Side-chain changes in a minibinder against a FeoA domain-containing protein

The target was a FeoA domain-containing protein from Bacillales, with the sequence: MVLADVKAGISARIVDITQVSALVRRRLIDLDIMEGTVVRIKKILPFGGPYTLEAGGQIIGIRRNEAKQIKVVCE

The starting design was an 87-residue minibinder: NNKPLLMSVKEVFEIFMMKANKLLSLFKNGKSDEAISAIEYFYDNSDDKDDRRHYRRLIKAIREDSEEEFVRVVDEMAEDVKKVLSQ

The predicted pose of the binder on its target:
């Protein structure tokens, strides 16, 4: 499944970030977010996003289009 | 000047306000049907109960031609967003 399919409050483990743009992938890695990282969707903001997620003790926003390109697994 | 595709808390909030102000502009400029259609789309694609309630209130405010109520609902939504971003 992709990150964009994960409901608010659910944790998911990242399994593939190779499909996002090189810029986005670099930024994720700089924030120590990569394959194997567990993230939690906090809220999908009103009016179609963006997505806010918690990873490594920080909150970041990500656009829906980028969230559609990140493969995850839910437990 | 390429904005990061990953966004800070501040940038996320600014995007929310920009989208809300775009809807208000449609309402104020005689494009209420456009604003209602957009909000209905967001309603149909949301499973957040609080957001769905706010969308219904925004549509009602537009139908009653009440800019004051529209802005009040946006302010309440903004406070909810701020709470999420602070936790």
């Amino acid at each position: 499944m992709v990150l964009a399919d994960v409901k608010a409050g659910i944790s998911a483990r990242i399994v593939d970030i190779t499909q996002v743009s090189a810029l986005v992938r670099r930024r994720l890695i700089d924030l120590d977010i990569m394959e194997g990282t567990v993230v939690r969707i906090k809220k999908i903001l009103p009016f179609g996003g963006p997505y806010t997620l918690e990873a490594g003790g920080q909150i970041i926003g990500i656009r829906r289009n980028e969230a559609k390109q990140i493969k995850v697994v839910c437990e | 000047n390429n904005k990061p595709l990953l966004m800070s808390v501040k940038e996320v909030f600014e995007i929310f306000m920009m989208k809300a102000n775009k809807l208000l502009s449609l309402f104020k400029n005689g494009k209420s049907d456009e604003a209602i259609s957009a909000i209905e789309y967001f309603y149909d694609n949301s499973d957040d109960k609080d957001d769905r309630r706010h969308y219904r209130r925004l549509i009602k405010a537009i139908r009653e031609d009440s800019e004051e109520e529209f802005v009040r609902v946006v302010d309440e939504m903004a406070e909810d967003v701020k709470k999420v971003l602070s936790q």

The site included a target loop carrying P46 and F47, the neighboring strands, and a helical patch around V24 and L28. The binder's four helices gathered around the loop, while its N-terminal segment ran beside target residues G61 to R63. All structures and binding effects described here were computed, not measured. Each step was compared with the template, meaning the best design up to that point, and changes were carried forward only when they improved on it.

When L to F at position 5 was introduced into the starting template, predicted binding held steady. The leucine, in the binder's N-terminal segment, had rested against target V24 and E66. Phenylalanine kept those contacts, reached target L23 and R63, and formed a backbone hydrogen bond with R63. The wider footprint brought no evident benefit, and leucine stayed.

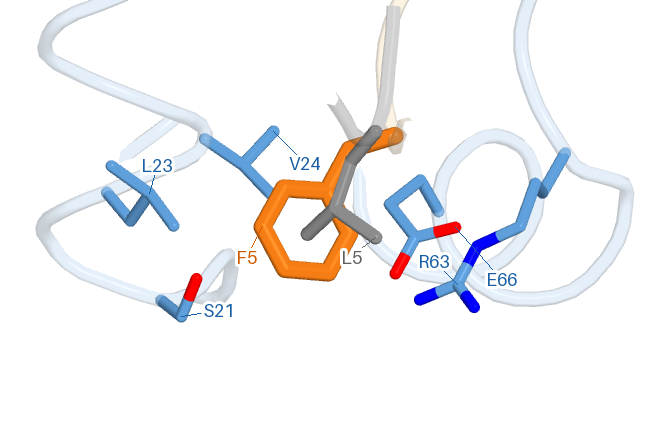
L to F at position 5 beside target L23, V24, R63 and E66, with the old side chain gray, the new one orange and target residues blue. Only one of the repeated predictions is pictured each time, with dashes for its possible hydrogen bonds; the text counts only contacts that most of the models share.

The next step paired D to L at position 51 with L to Q at position 85: predicted binding deteriorated. Binder D51, in helix 3, had formed a salt bridge with target K43 and touched P46, while binder L85, in helix 4, had only grazed target T52 and I59. The variant could not be placed reliably on the target, so its contacts offered no explanation.

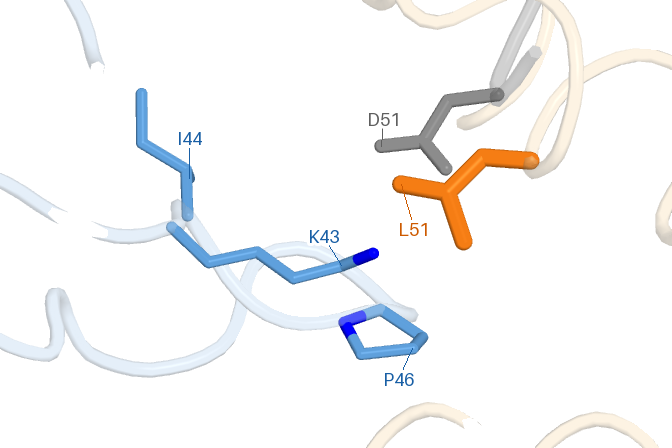
D to L at position 51, with target K43, I44 and P46.

The form with D to W at position 51 performed on a par with the template in the predictions. Tryptophan gave up the salt bridge but lay against target K43 and P46 and hydrogen-bonded to the backbone of I44. These contacts may have offset the lost charge pair. The template kept its aspartate.

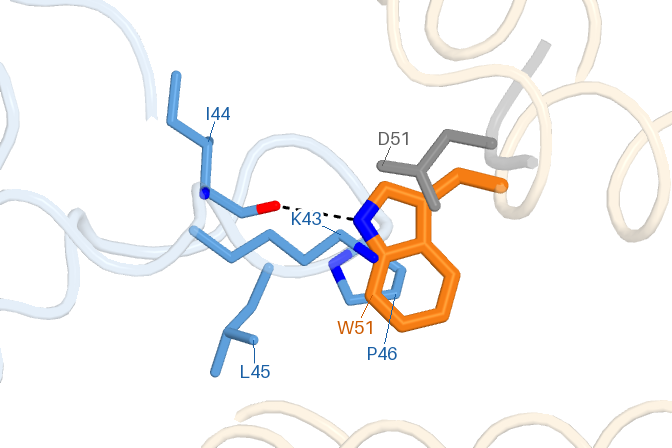
D to W at position 51, with target K43, I44, L45 and P46.

Changing L to P at position 5 and I to D at position 15 seemed to help predicted binding. Proline still touched target V24, though no longer E66, and position 15 in helix 1 stayed at the fringe of the site, near target P50. Proline may have stiffened the N-terminal segment, or aspartate may have suited an exposed position, but their effects could not be separated. Both entered the template.

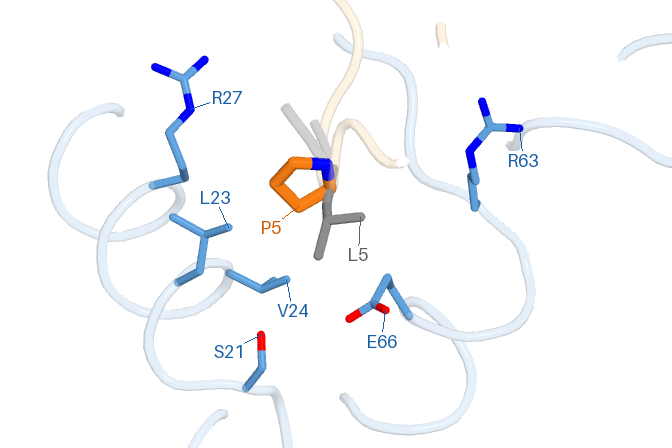
L to P at position 5, with target V24, R27, R63 and E66.

When K to S at position 3 was introduced, modelled binding improved. The lysine had made no lasting contact, whereas the serine residue formed a hydrogen bond through its backbone to target R63, and binder P5 also settled against that arginine. Removing a positive charge near R63 plausibly let the segment approach more closely. Serine was carried forward.

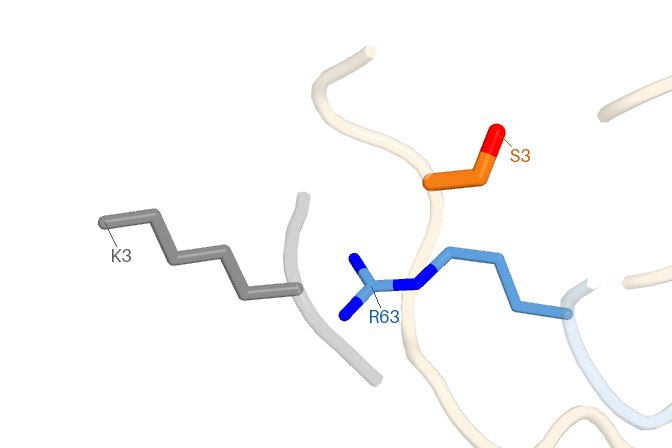
K to S at position 3 near target R63, with the old binder laid onto the new pose.

D to E at position 51 was then combined with L to D at position 85: computed binding fell below that of the template. Glutamate kept the negative charge and the contact with target P46, yet lost the salt bridge to K43. Aspartate at 85 put a charge beside the target's nonpolar I59, and binder S3 and P5 lost their hydrogen bonds to target R63. Either change could have been responsible.

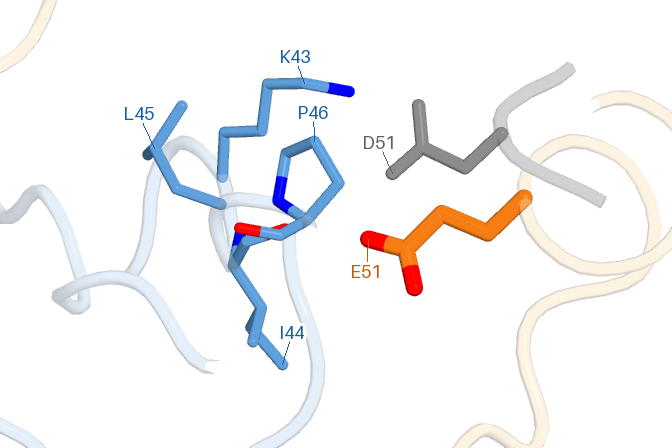
D to E at position 51, with target K43, I44, L45 and P46.

The form with L to W at position 85 was predicted to perform far worse than the template. Tryptophan, like leucine, only brushed target I59, but elsewhere binder V9 lost contact with I59 and binder A20 with target F47. The bulky ring may have disturbed the packing of the binder's own helices.

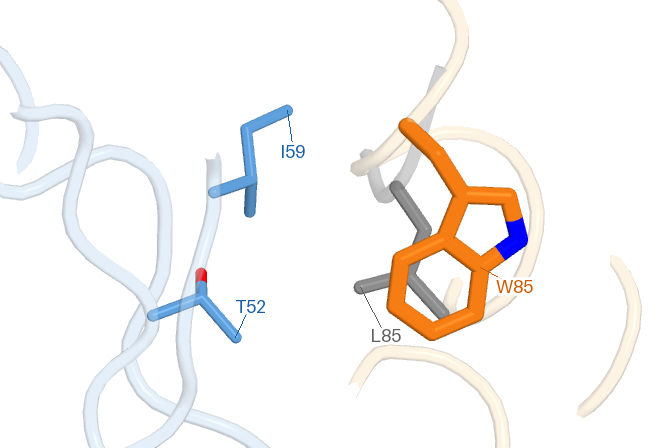
L to W at position 85, with target T52 and I59.

The K to E change at position 19 seemed to do nothing to predicted binding, and lysine stayed. Both side chains leaned from helix 1 onto target F47. This suggested that the aromatic ring met their methylene groups and was largely indifferent to the charge at the tip.

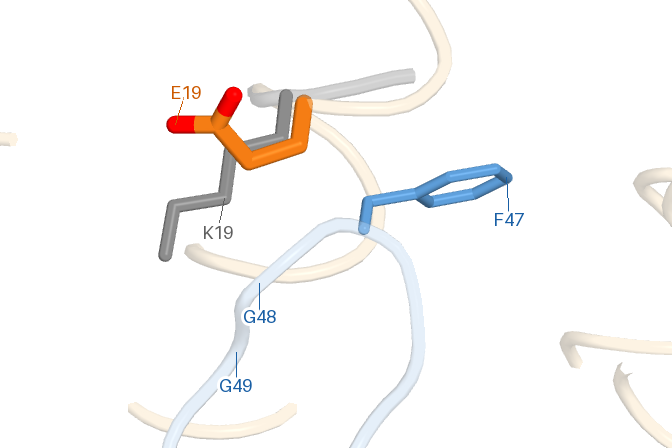
K to E at position 19, with target F47, G48 and G49.

When D to Q at position 47 and S to L at position 86 were introduced together, modelled binding was about the same, and neither was kept. Binder D47, in a loop, had formed a salt bridge with target K7 that glutamine could not replace. Leucine in helix 4 just reached target I59, where serine had made no stable contact. The bridge appeared dispensable, unless the leucine masked its loss.

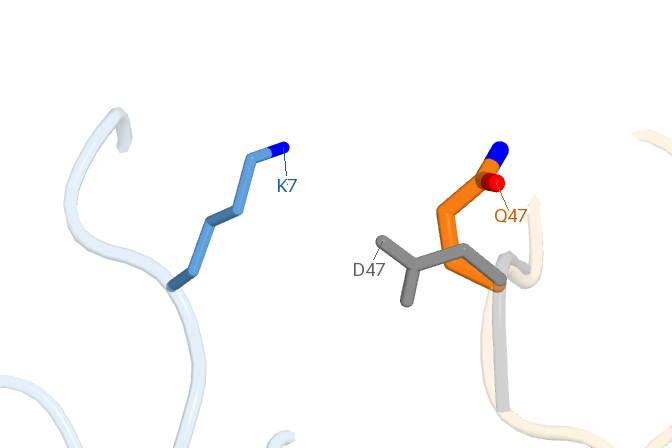
D to Q at position 47, with target K7.

Another step joined D to N at position 51 with V to I at position 84: predicted binding deteriorated sharply. Asparagine exchanged the salt bridge with target K43 for a hydrogen bond to the backbone of I44. In helix 4, isoleucine touched target K43 and L45 where valine had touched K42 and K43, and binder A20 parted from target F47. Since tryptophan at 51 had shed the same bridge without harm, that loss alone was an incomplete explanation.

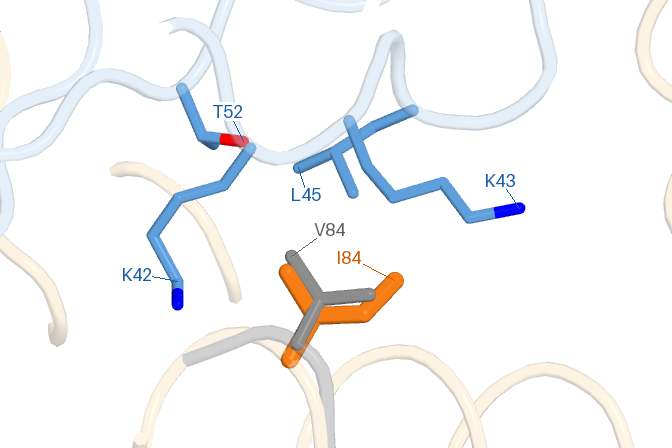
V to I at position 84, with target K42, K43, L45 and T52.

The form with L to V at position 6 and V to P at position 9 outperformed the template in the predictions and replaced it. Binder L6 had contacted target V24, R27, L28 and I62, but valine kept only L28, and proline at 9 drew back from target I59. These reduced contacts did not explain the gain. Proline often suits the beginning of a helix and may have done so in helix 1, although neither change was tested alone.

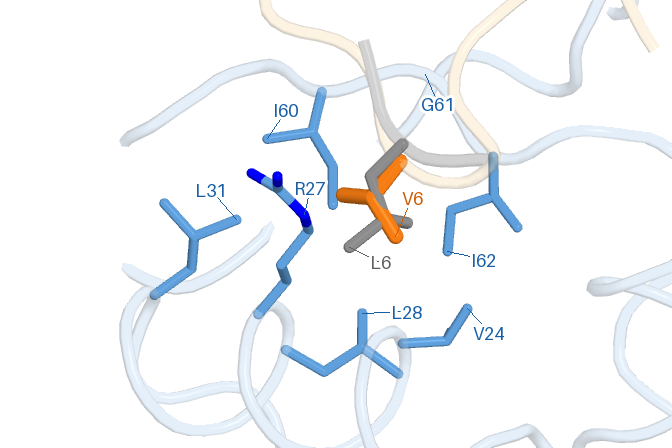
L to V at position 6, with target V24, R27, L28 and I62.

The D to G change at position 48 seemed to hurt predicted binding. This loop aspartate had formed a salt bridge with target K43. Glycine made no lasting contact, and binder D51 also slipped off target P46. The missing charge pair was a likely cause, perhaps compounded by a looser loop.

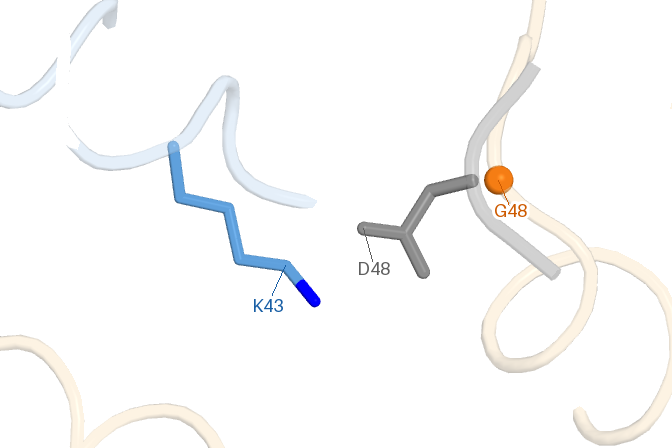
D to G at position 48, with target K43.

When M to W at position 7 and V to M at position 12 were introduced, computed binding declined. Tryptophan preserved the backbone hydrogen bond with target G61 and added contact with I62. Methionine in helix 1 spread beyond target P50 to L45, T52, I60 and G61. Meanwhile binder P5 lost its hold on target R63 and E66, suggesting that the added bulk displaced the N-terminal segment.

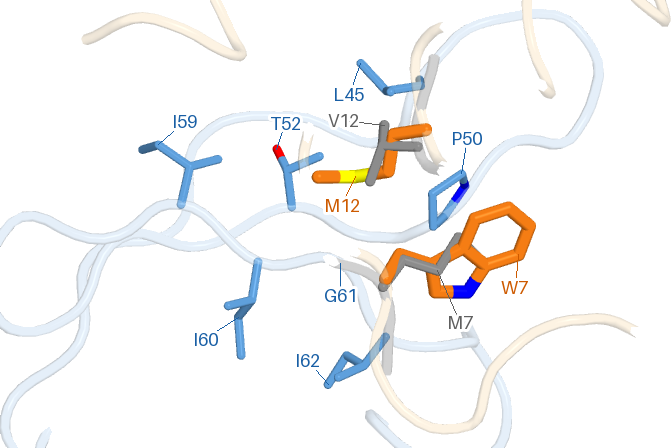
M to W at position 7 and V to M at position 12, with target L45, P50, T52, I60, G61 and I62.

N to F at position 1 came next: predicted binding dropped far below that of the template. The binder's terminal asparagine had only skimmed target R63, and phenylalanine found no steady partner. So small a difference in contacts did not account for so large a decline.

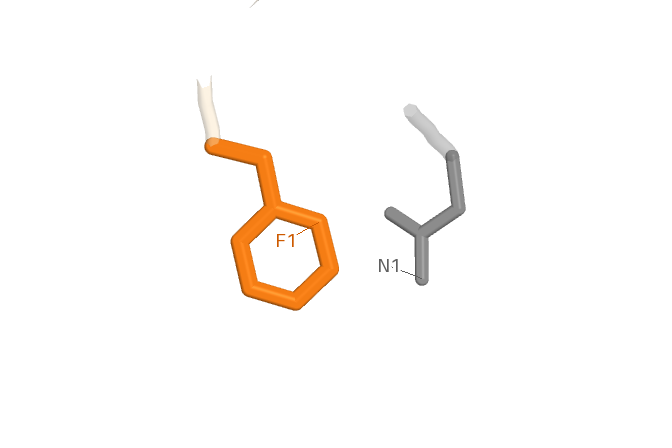
N to F at position 1, with the old binder laid onto the new pose and no target residue close enough to draw.

The form with P to Q at position 5 and L to V at position 85 was expected to bind less well than the template. Glutamine retained proline's contacts with target V24, R63 and E66, and valine remained at the margin of target T52 and I59. Contacts around target R63 rearranged, with binder S3 losing its hydrogen bond, P4 gaining one and D15 forming a salt bridge. Lost rigidity at 5 or poorer packing at 85 could have outweighed the additions.

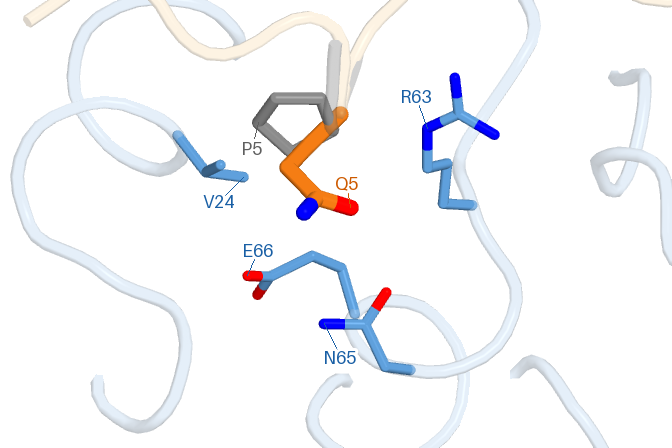
P to Q at position 5, with target V24, R63, N65 and E66.

The D to R change at position 48 appeared to weaken predicted binding. Arginine touched target K43 but set a positive charge beside it in place of the salt bridge, and binder D51 again lost contact with target P46. Together with the glycine result, this pointed to a preference for negative charge at 48.

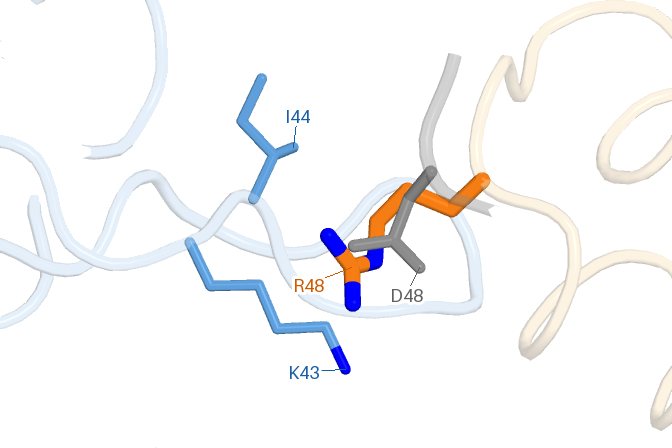
D to R at position 48, with target K43 and I44.

The best design overall carried K to S at position 3, L to P at position 5, L to V at position 6, V to P at position 9 and I to D at position 15. It was predicted to bind far better than the start, with a confidently modelled interface. Its sequence was: NNSPPVMSPKEVFEDFMMKANKLLSLFKNGKSDEAISAIEYFYDNSDDKDDRRHYRRLIKAIREDSEEEFVRVVDEMAEDVKKVLSQ

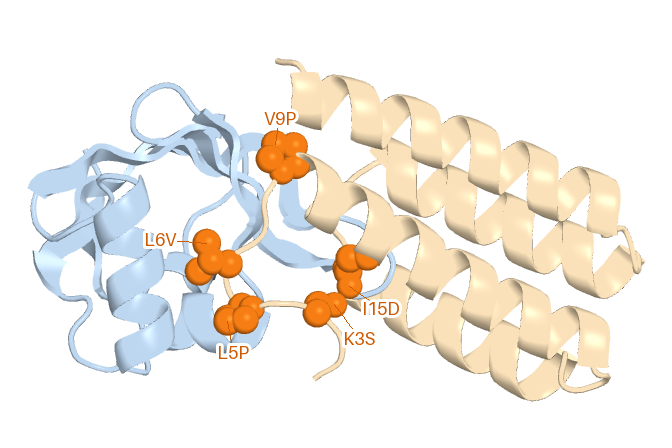
The whole final complex, with the target pale blue, the binder pale orange and the side chains that differ from the start as orange spheres.

The predictions favored a binder that enclosed target P46 and F47 in aromatic and aliphatic side chains. Binder F16, A20, L23, F42, Y55, L58 and M77 filled this role, although none was varied, and position 19 accepted either charge. Beside target K43, aspartate was preferred at binder position 48, while 51 accepted aspartate or tryptophan.

Along target G61 to R63, the predictions favored backbone hydrogen bonds from binder positions 3, 5 and 7, with a small, uncharged serine at 3. Binder P5 with D15, and V6 with P9, were supported only as pairs. The changes to avoid were glycine or a positive charge at 48, phenylalanine at 1, added bulk at 7 and 12 together, and N51 combined with I84. Leucine was best retained at 85, since every variant that replaced it fared worse, though only tryptophan was tested there alone.